Designing a minibinder against an NAD(P)(+)--arginine ADP-ribosyltransferase

The target is an NAD(P)(+)--arginine ADP-ribosyltransferase from Adineta steineri.

Target sequence: MKGEELTAENLRSTYLKVPLLNLTEAIKKTTSFVKYEKNCPTGVTSHTITPFGLTPDDLAAIKAYTSACGLYSDLNAALRTEKIEKIQPWFSYLKLFDTAINKIPPVKRRYCRGITVSPNSSYTVGTVITWWGVTSVSTEPSTCQSFGSSGTLYNINSVSARNITNYSAIPSEAESILLPGTKVKIIKMEHDSMKDVHVIEVEEILSDSIDQPPQQDQPPQQDQPPQQDQPPQQDQPPQQD

Starting binder sequence: MSEELKQLIKELEEITKKHPSVSSLLRIFDGEFDPDGDQSEEEKIHIVKALIKIVQNRIEKAKQ

All structures and binding outcomes here are computed predictions, not measurements.

The first variant makes the edit Ile54Lys in the starting binder, our initial reference. Ile54, in helix 3, rests against the target's Phe147. The variant scores below the reference. Lys54 hydrogen-bonds to the backbone of target Gln145, which apparently does not make up for losing nonpolar contact with the aromatic ring.

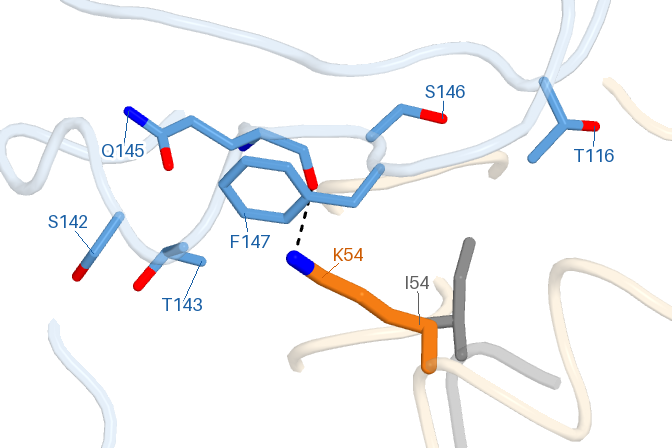
Ile54Lys near target Gln145 and Phe147, with the old side chain gray, the new one orange and target residues blue. These views use one predicted model apiece and draw its polar contacts as dashes; the text goes by what most predictions agree on, which may be fewer bonds.

Next comes Arg27Pro/Glu43Ala/Ala50Ile. Arg27, in helix 2, lies against target Tyr65, Thr66 and Tyr72 and forms a salt bridge with Glu175. In helix 3, Glu43 has no consistent partner and Ala50 meets target Thr116. This combination scores far below the reference, and no reliable binding arrangement is predicted. Proline removes the charge and may distort the helix, though the other edits could share the blame.

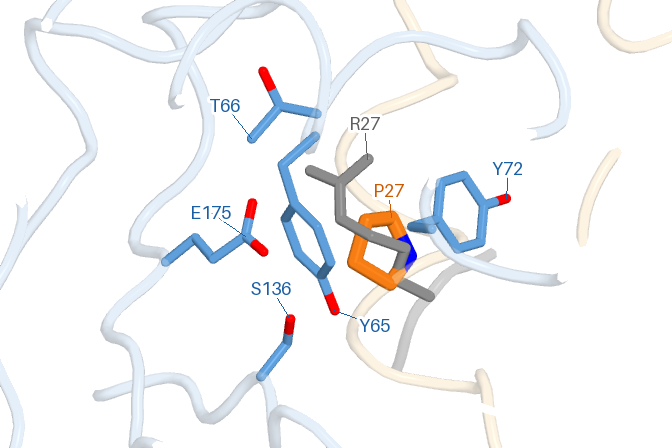
Arg27Pro beside target Tyr65, Thr66, Tyr72 and Glu175.

Arg27Lys alone changes the side chain that joins the target's tyrosines to its Glu175, while preserving the positive charge. It scores below the reference. Lys27 keeps the salt bridge and the tyrosine contacts, and its backbone bonds to target Arg113, but contact with Thr66 disappears. Arginine's broad, flat guanidinium group probably fills this site better than lysine's small amine.

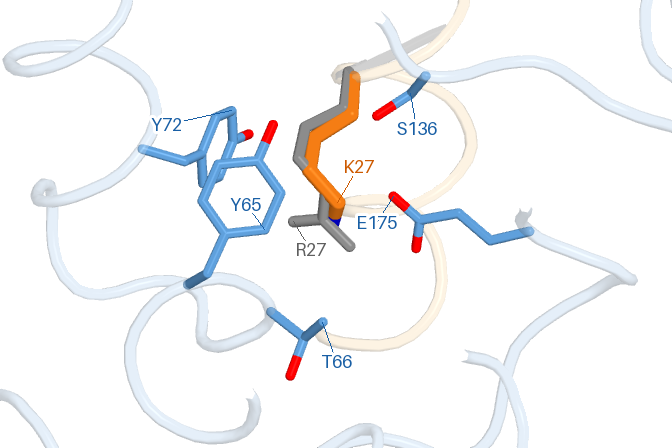
Arg27Lys among target Tyr65, Thr66, Tyr72 and Glu175.

Leu25Phe/Arg27Tyr/Ile28Val alters helix 2, where Leu25 grazes target Thr143 and Glu173, Arg27 pairs with Glu175, and Ile28 sits against Ser136. The result is far below the reference, with the binder's placement uncertain. Tyrosine cannot form the salt bridge, a plausible cause that cannot be separated from the size changes nearby.

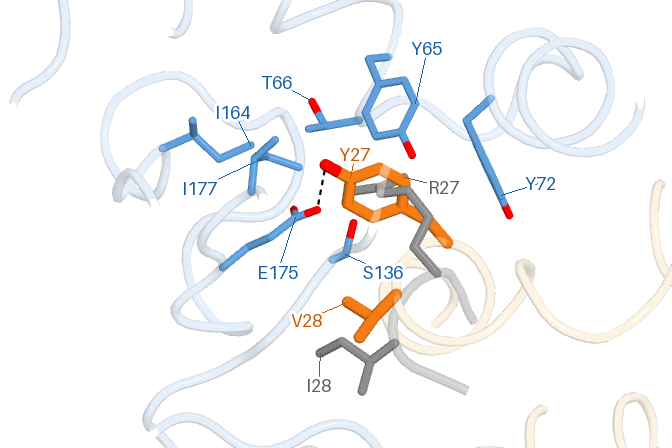
Arg27Tyr and Ile28Val near target Tyr65, Tyr72, Ser136 and Glu175.

In Arg27Ile/Glu32His/Ile47Tyr, the outgoing Arg27 and loop residue Glu32 form salt bridges with target Glu175 and Arg113, respectively, while Ile47 in helix 3 contacts Val117. The variant scores far below the reference and yields no dependable model of the complex. Removing those complementary charges is a likely reason, although the bulky tyrosine may contribute.

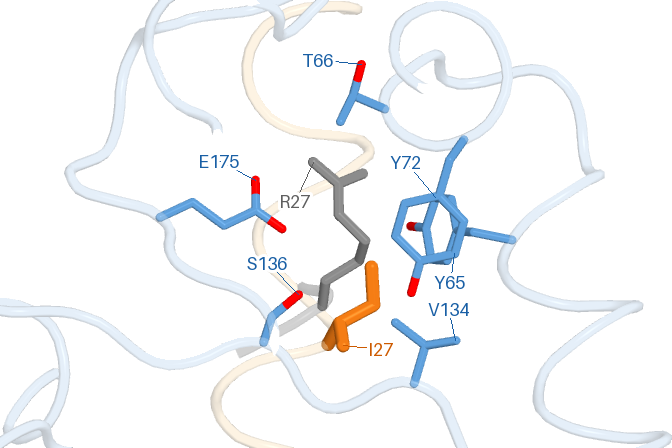
Arg27Ile, laid onto the earlier design's pose, near target Tyr65, Tyr72 and Glu175.

Asp30Ser changes a loop residue with no lasting hold on the target. It scores about level with the reference, which stays in place. Ser30 finds no partner either, though binder Ser24 gains a hydrogen bond to target Ser172. In this design, position 30 seems to matter little.

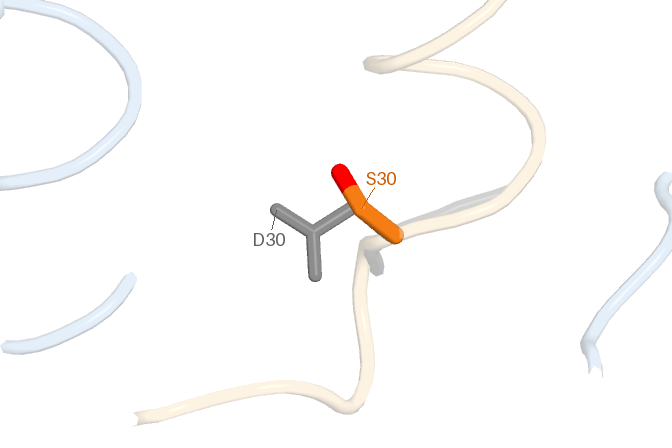
Asp30Ser, with no target residue near enough to be drawn.

Phe29Asn replaces a helix 2 ring that contacts target Gly114, Thr143, Cys144, Ser146 and Phe147. This variant scores above the reference and takes its place. Asn29 hydrogen-bonds to the backbone of target Thr143. Nearby, the backbones of binder Arg27 and Ile28 bond to target Arg113 and Gly114, and binder Asp30 forms a salt bridge with target Arg80. The smaller side chain may let the helix settle closer to the target's strand, so extensive contact need not mean a good fit.

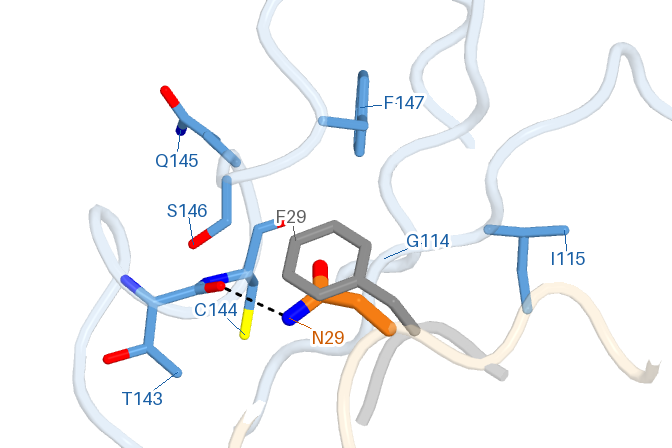
Phe29Asn near target Gly114, Thr143 and Phe147.

With Asn29 carried forward, the next edits are Lys18Arg/Pro20Tyr/Ser23Trp. Lys18, in helix 1, has no regular target contact. In helix 2, Pro20 brushes target Ala68 and Ile170, and Ser23 meets Ala68 and Tyr72. The score falls far below the reference. Both new rings reach target Ile170, Trp23 retains the serine's partners, and Arg18 stays free, but binder Asp30 loses its salt bridges to target Arg80 and Arg113. The added bulk may shift the helix.

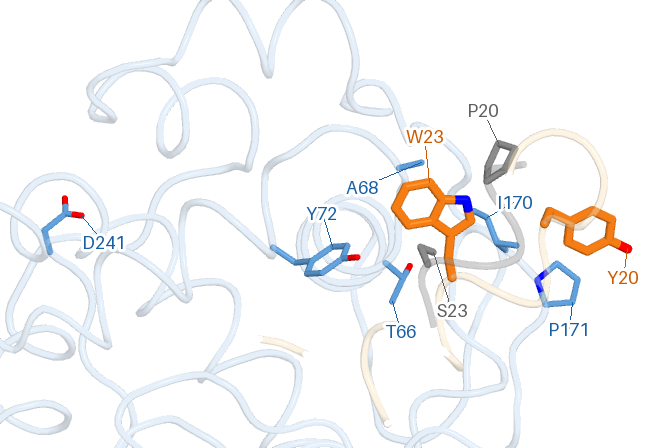
Ser23Trp and Pro20Tyr near target Ala68, Tyr72 and Ile170.

Thr16Ile/Ser23Val/Asn29Thr follows. Thr16, in helix 1, skims target Ala68, Ser23 lies against Ala68 and Tyr72, and Asn29 bonds to the Thr143 backbone. Scoring above the reference, this variant replaces it, and all three edits are carried forward. Ile16 remains peripheral, Val23 adds contact with target Ile170, and Thr29 rests on Gly114. Binder Ser24 gains a hydrogen bond to target Glu175, while binder Ile28 loses its backbone bond to Gly114. Valine plausibly suits its largely nonpolar surroundings, but no edit can be credited individually.

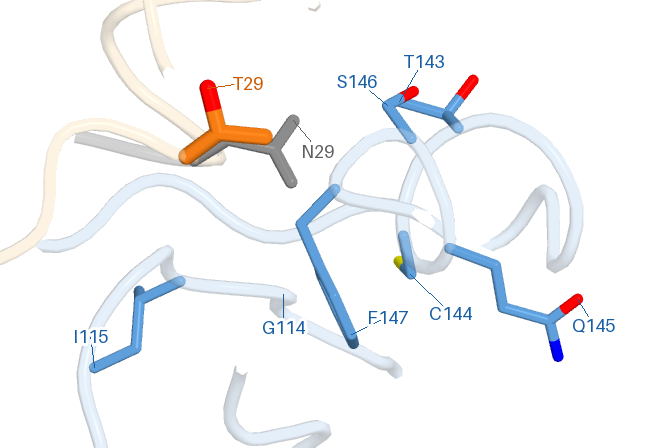
Asn29Thr near target Gly114, Thr143 and Phe147.

Ser24Ala removes the hydroxyl from a residue that bonds to target Glu175 and touches Ile170 and Glu173. The score is essentially unchanged, and the reference keeps Ser24. Alanine preserves the Ile170 and Glu173 contacts, and the binder's Ile28 backbone gains a bond to target Arg113. The serine's hydrogen bond appears dispensable.

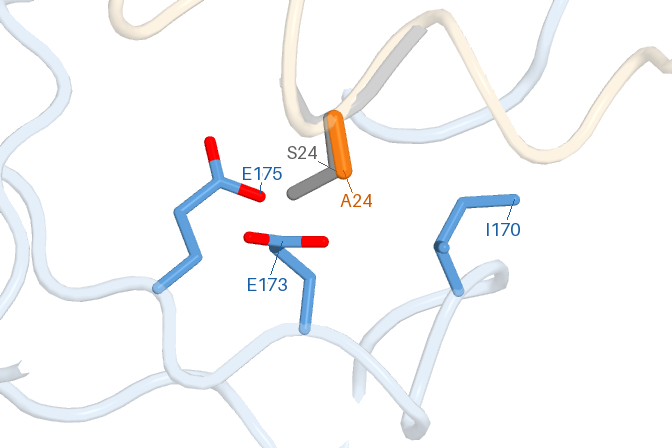
Ser24Ala beside target Ile170, Glu173 and Glu175.

In Leu25Ala/Arg27Lys/Leu51His, the outgoing Leu25 lightly touches target Thr143, Ser146 and Glu173, and Leu51, in helix 3, grazes Thr116. Arg27 holds its usual site, now including a hydrogen bond to the target's Thr66 backbone. This variant lands far below the reference. Lys27 again keeps the salt bridge but loses Thr66, Ala25 leaves the target, and His51 remains marginal. Lysine was already unfavorable alone, and replacing the leucines may also loosen the binder's own core.

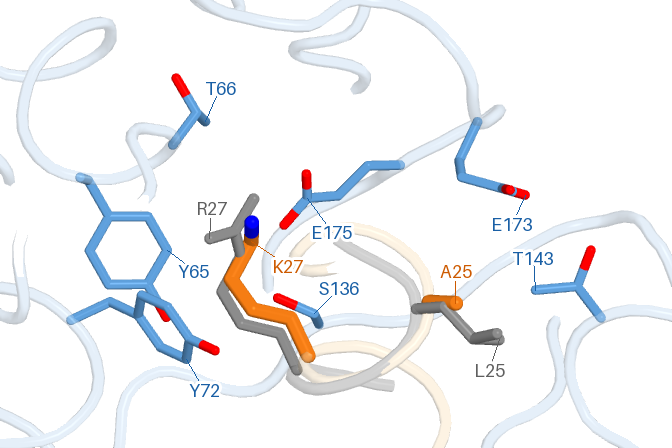
Arg27Lys and Leu25Ala near target Thr66, Tyr72, Thr143 and Glu175.

Glu32Asp/Ile47Leu/Arg58Ile changes residues that contact target Arg80, Val117 and Glu173, respectively, the last through a salt bridge from helix 3. It scores far below the reference. Asp32 now meets target Val117, Leu47 only brushes Thr116, and Ile58 has no stable partner. The lost charge pair may matter, but the other edits also give up their original contacts.

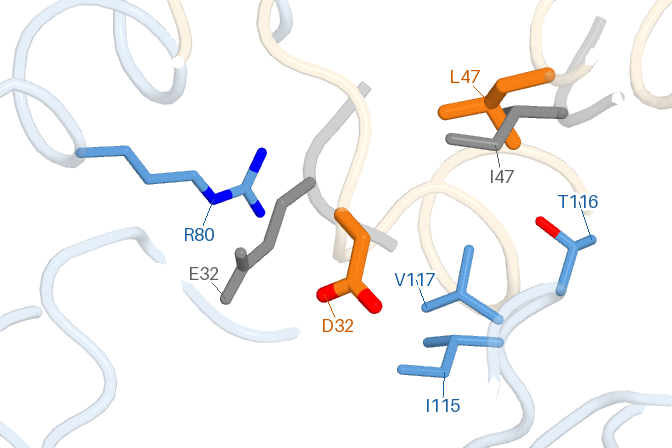
Glu32Asp and Ile47Leu near target Arg80, Thr116 and Val117.

Ile54Phe puts an aromatic ring where isoleucine touches target Ser146 and Phe147. Its score is far below that of the reference. Phe54 keeps the same partners and nearby binder residues gain contacts, so contacts alone do not explain the drop. Together with the lysine result, it suggests a preference for a compact nonpolar side chain.

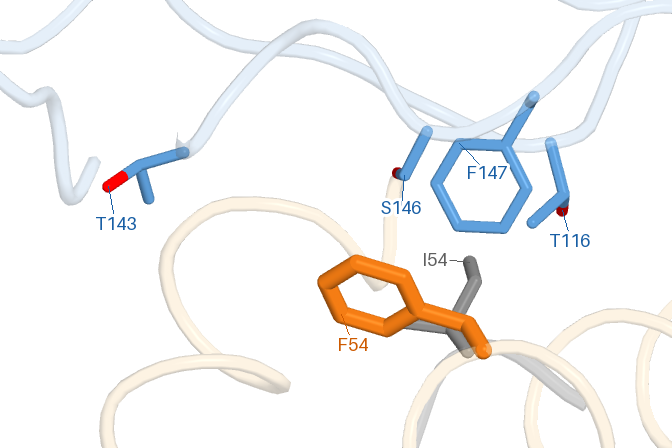
Ile54Phe beside target Ser146 and Phe147.

Ile28Met/Thr29Glu/Gly31Arg spans the end of helix 2 and the adjoining loop. Ile28 contacts target Ser136 and Thr143, Thr29 meets Gly114, and Gly31 skims Ile115. The variant comes in far below the reference. Met28 extends to target Val137 and Ser138, Glu29 hydrogen-bonds to Ile115 and Thr116, and Arg31 lies against Arg80, displacing binder Glu32 as its partner. Crowding, a partly buried glutamate or repulsion between the arginines could outweigh the added contacts.

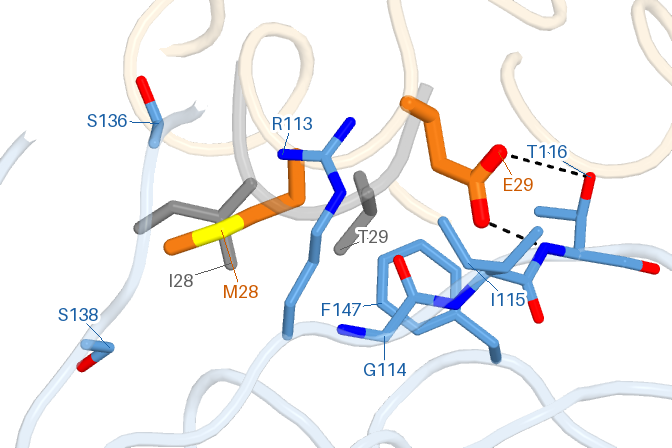
Ile28Met and Thr29Glu near target Gly114, Ile115, Thr116 and Ser136.

Leu26Glu introduces a charge in helix 2, where leucine makes only glancing contact with target Tyr72. It scores far below the reference, and no trustworthy bound position emerges. So slight a contact hardly explains this, and the leucine may instead support the binder's fold.

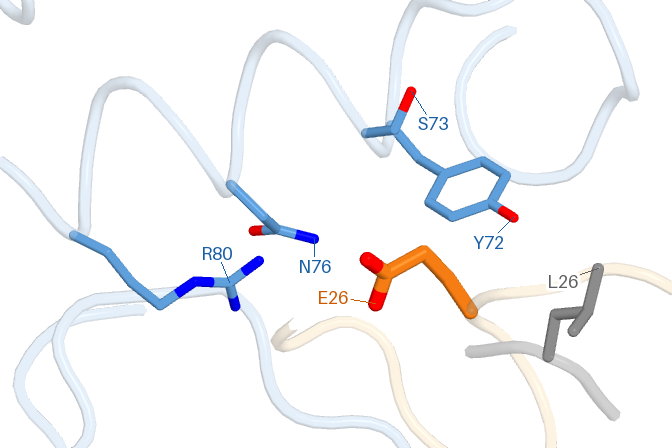
Leu26Glu, laid onto the earlier design's pose, near target Tyr72, Asn76 and Arg80.

The best design is therefore the starting binder with Thr16Ile/Ser23Val/Phe29Thr. It scores far above the start, and its interface is predicted with confidence.

Final binder sequence: MSEELKQLIKELEEIIKKHPSVVSLLRITDGEFDPDGDQSEEEKIHIVKALIKIVQNRIEKAKQ

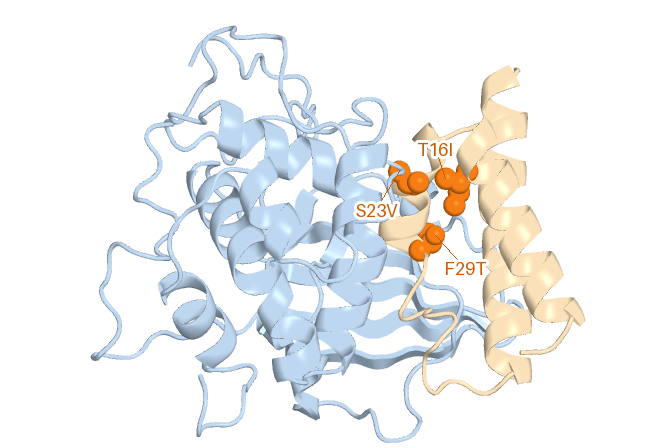
The final complex, with the target pale blue, the binder pale orange and the side chains that differ from the start as orange spheres.

The predictions favor an interface carried by binder helices 2 and 3. They prefer arginine at 27, against target Tyr65, Thr66, Tyr72 and Glu175, a small polar residue at 29 near target Gly114, and isoleucine at 54 against target Phe147. Position 24 accepts serine or alanine. On evidence from combined edits only, they also favor valine at 23, isoleucine at 28 and 47, glutamate at 32, and arginine at 58 opposite target Glu173. They disfavor replacing Arg27, even with lysine, putting a charge at 26 or 54, and placing large rings at 29, 54 and possibly 20 or 23.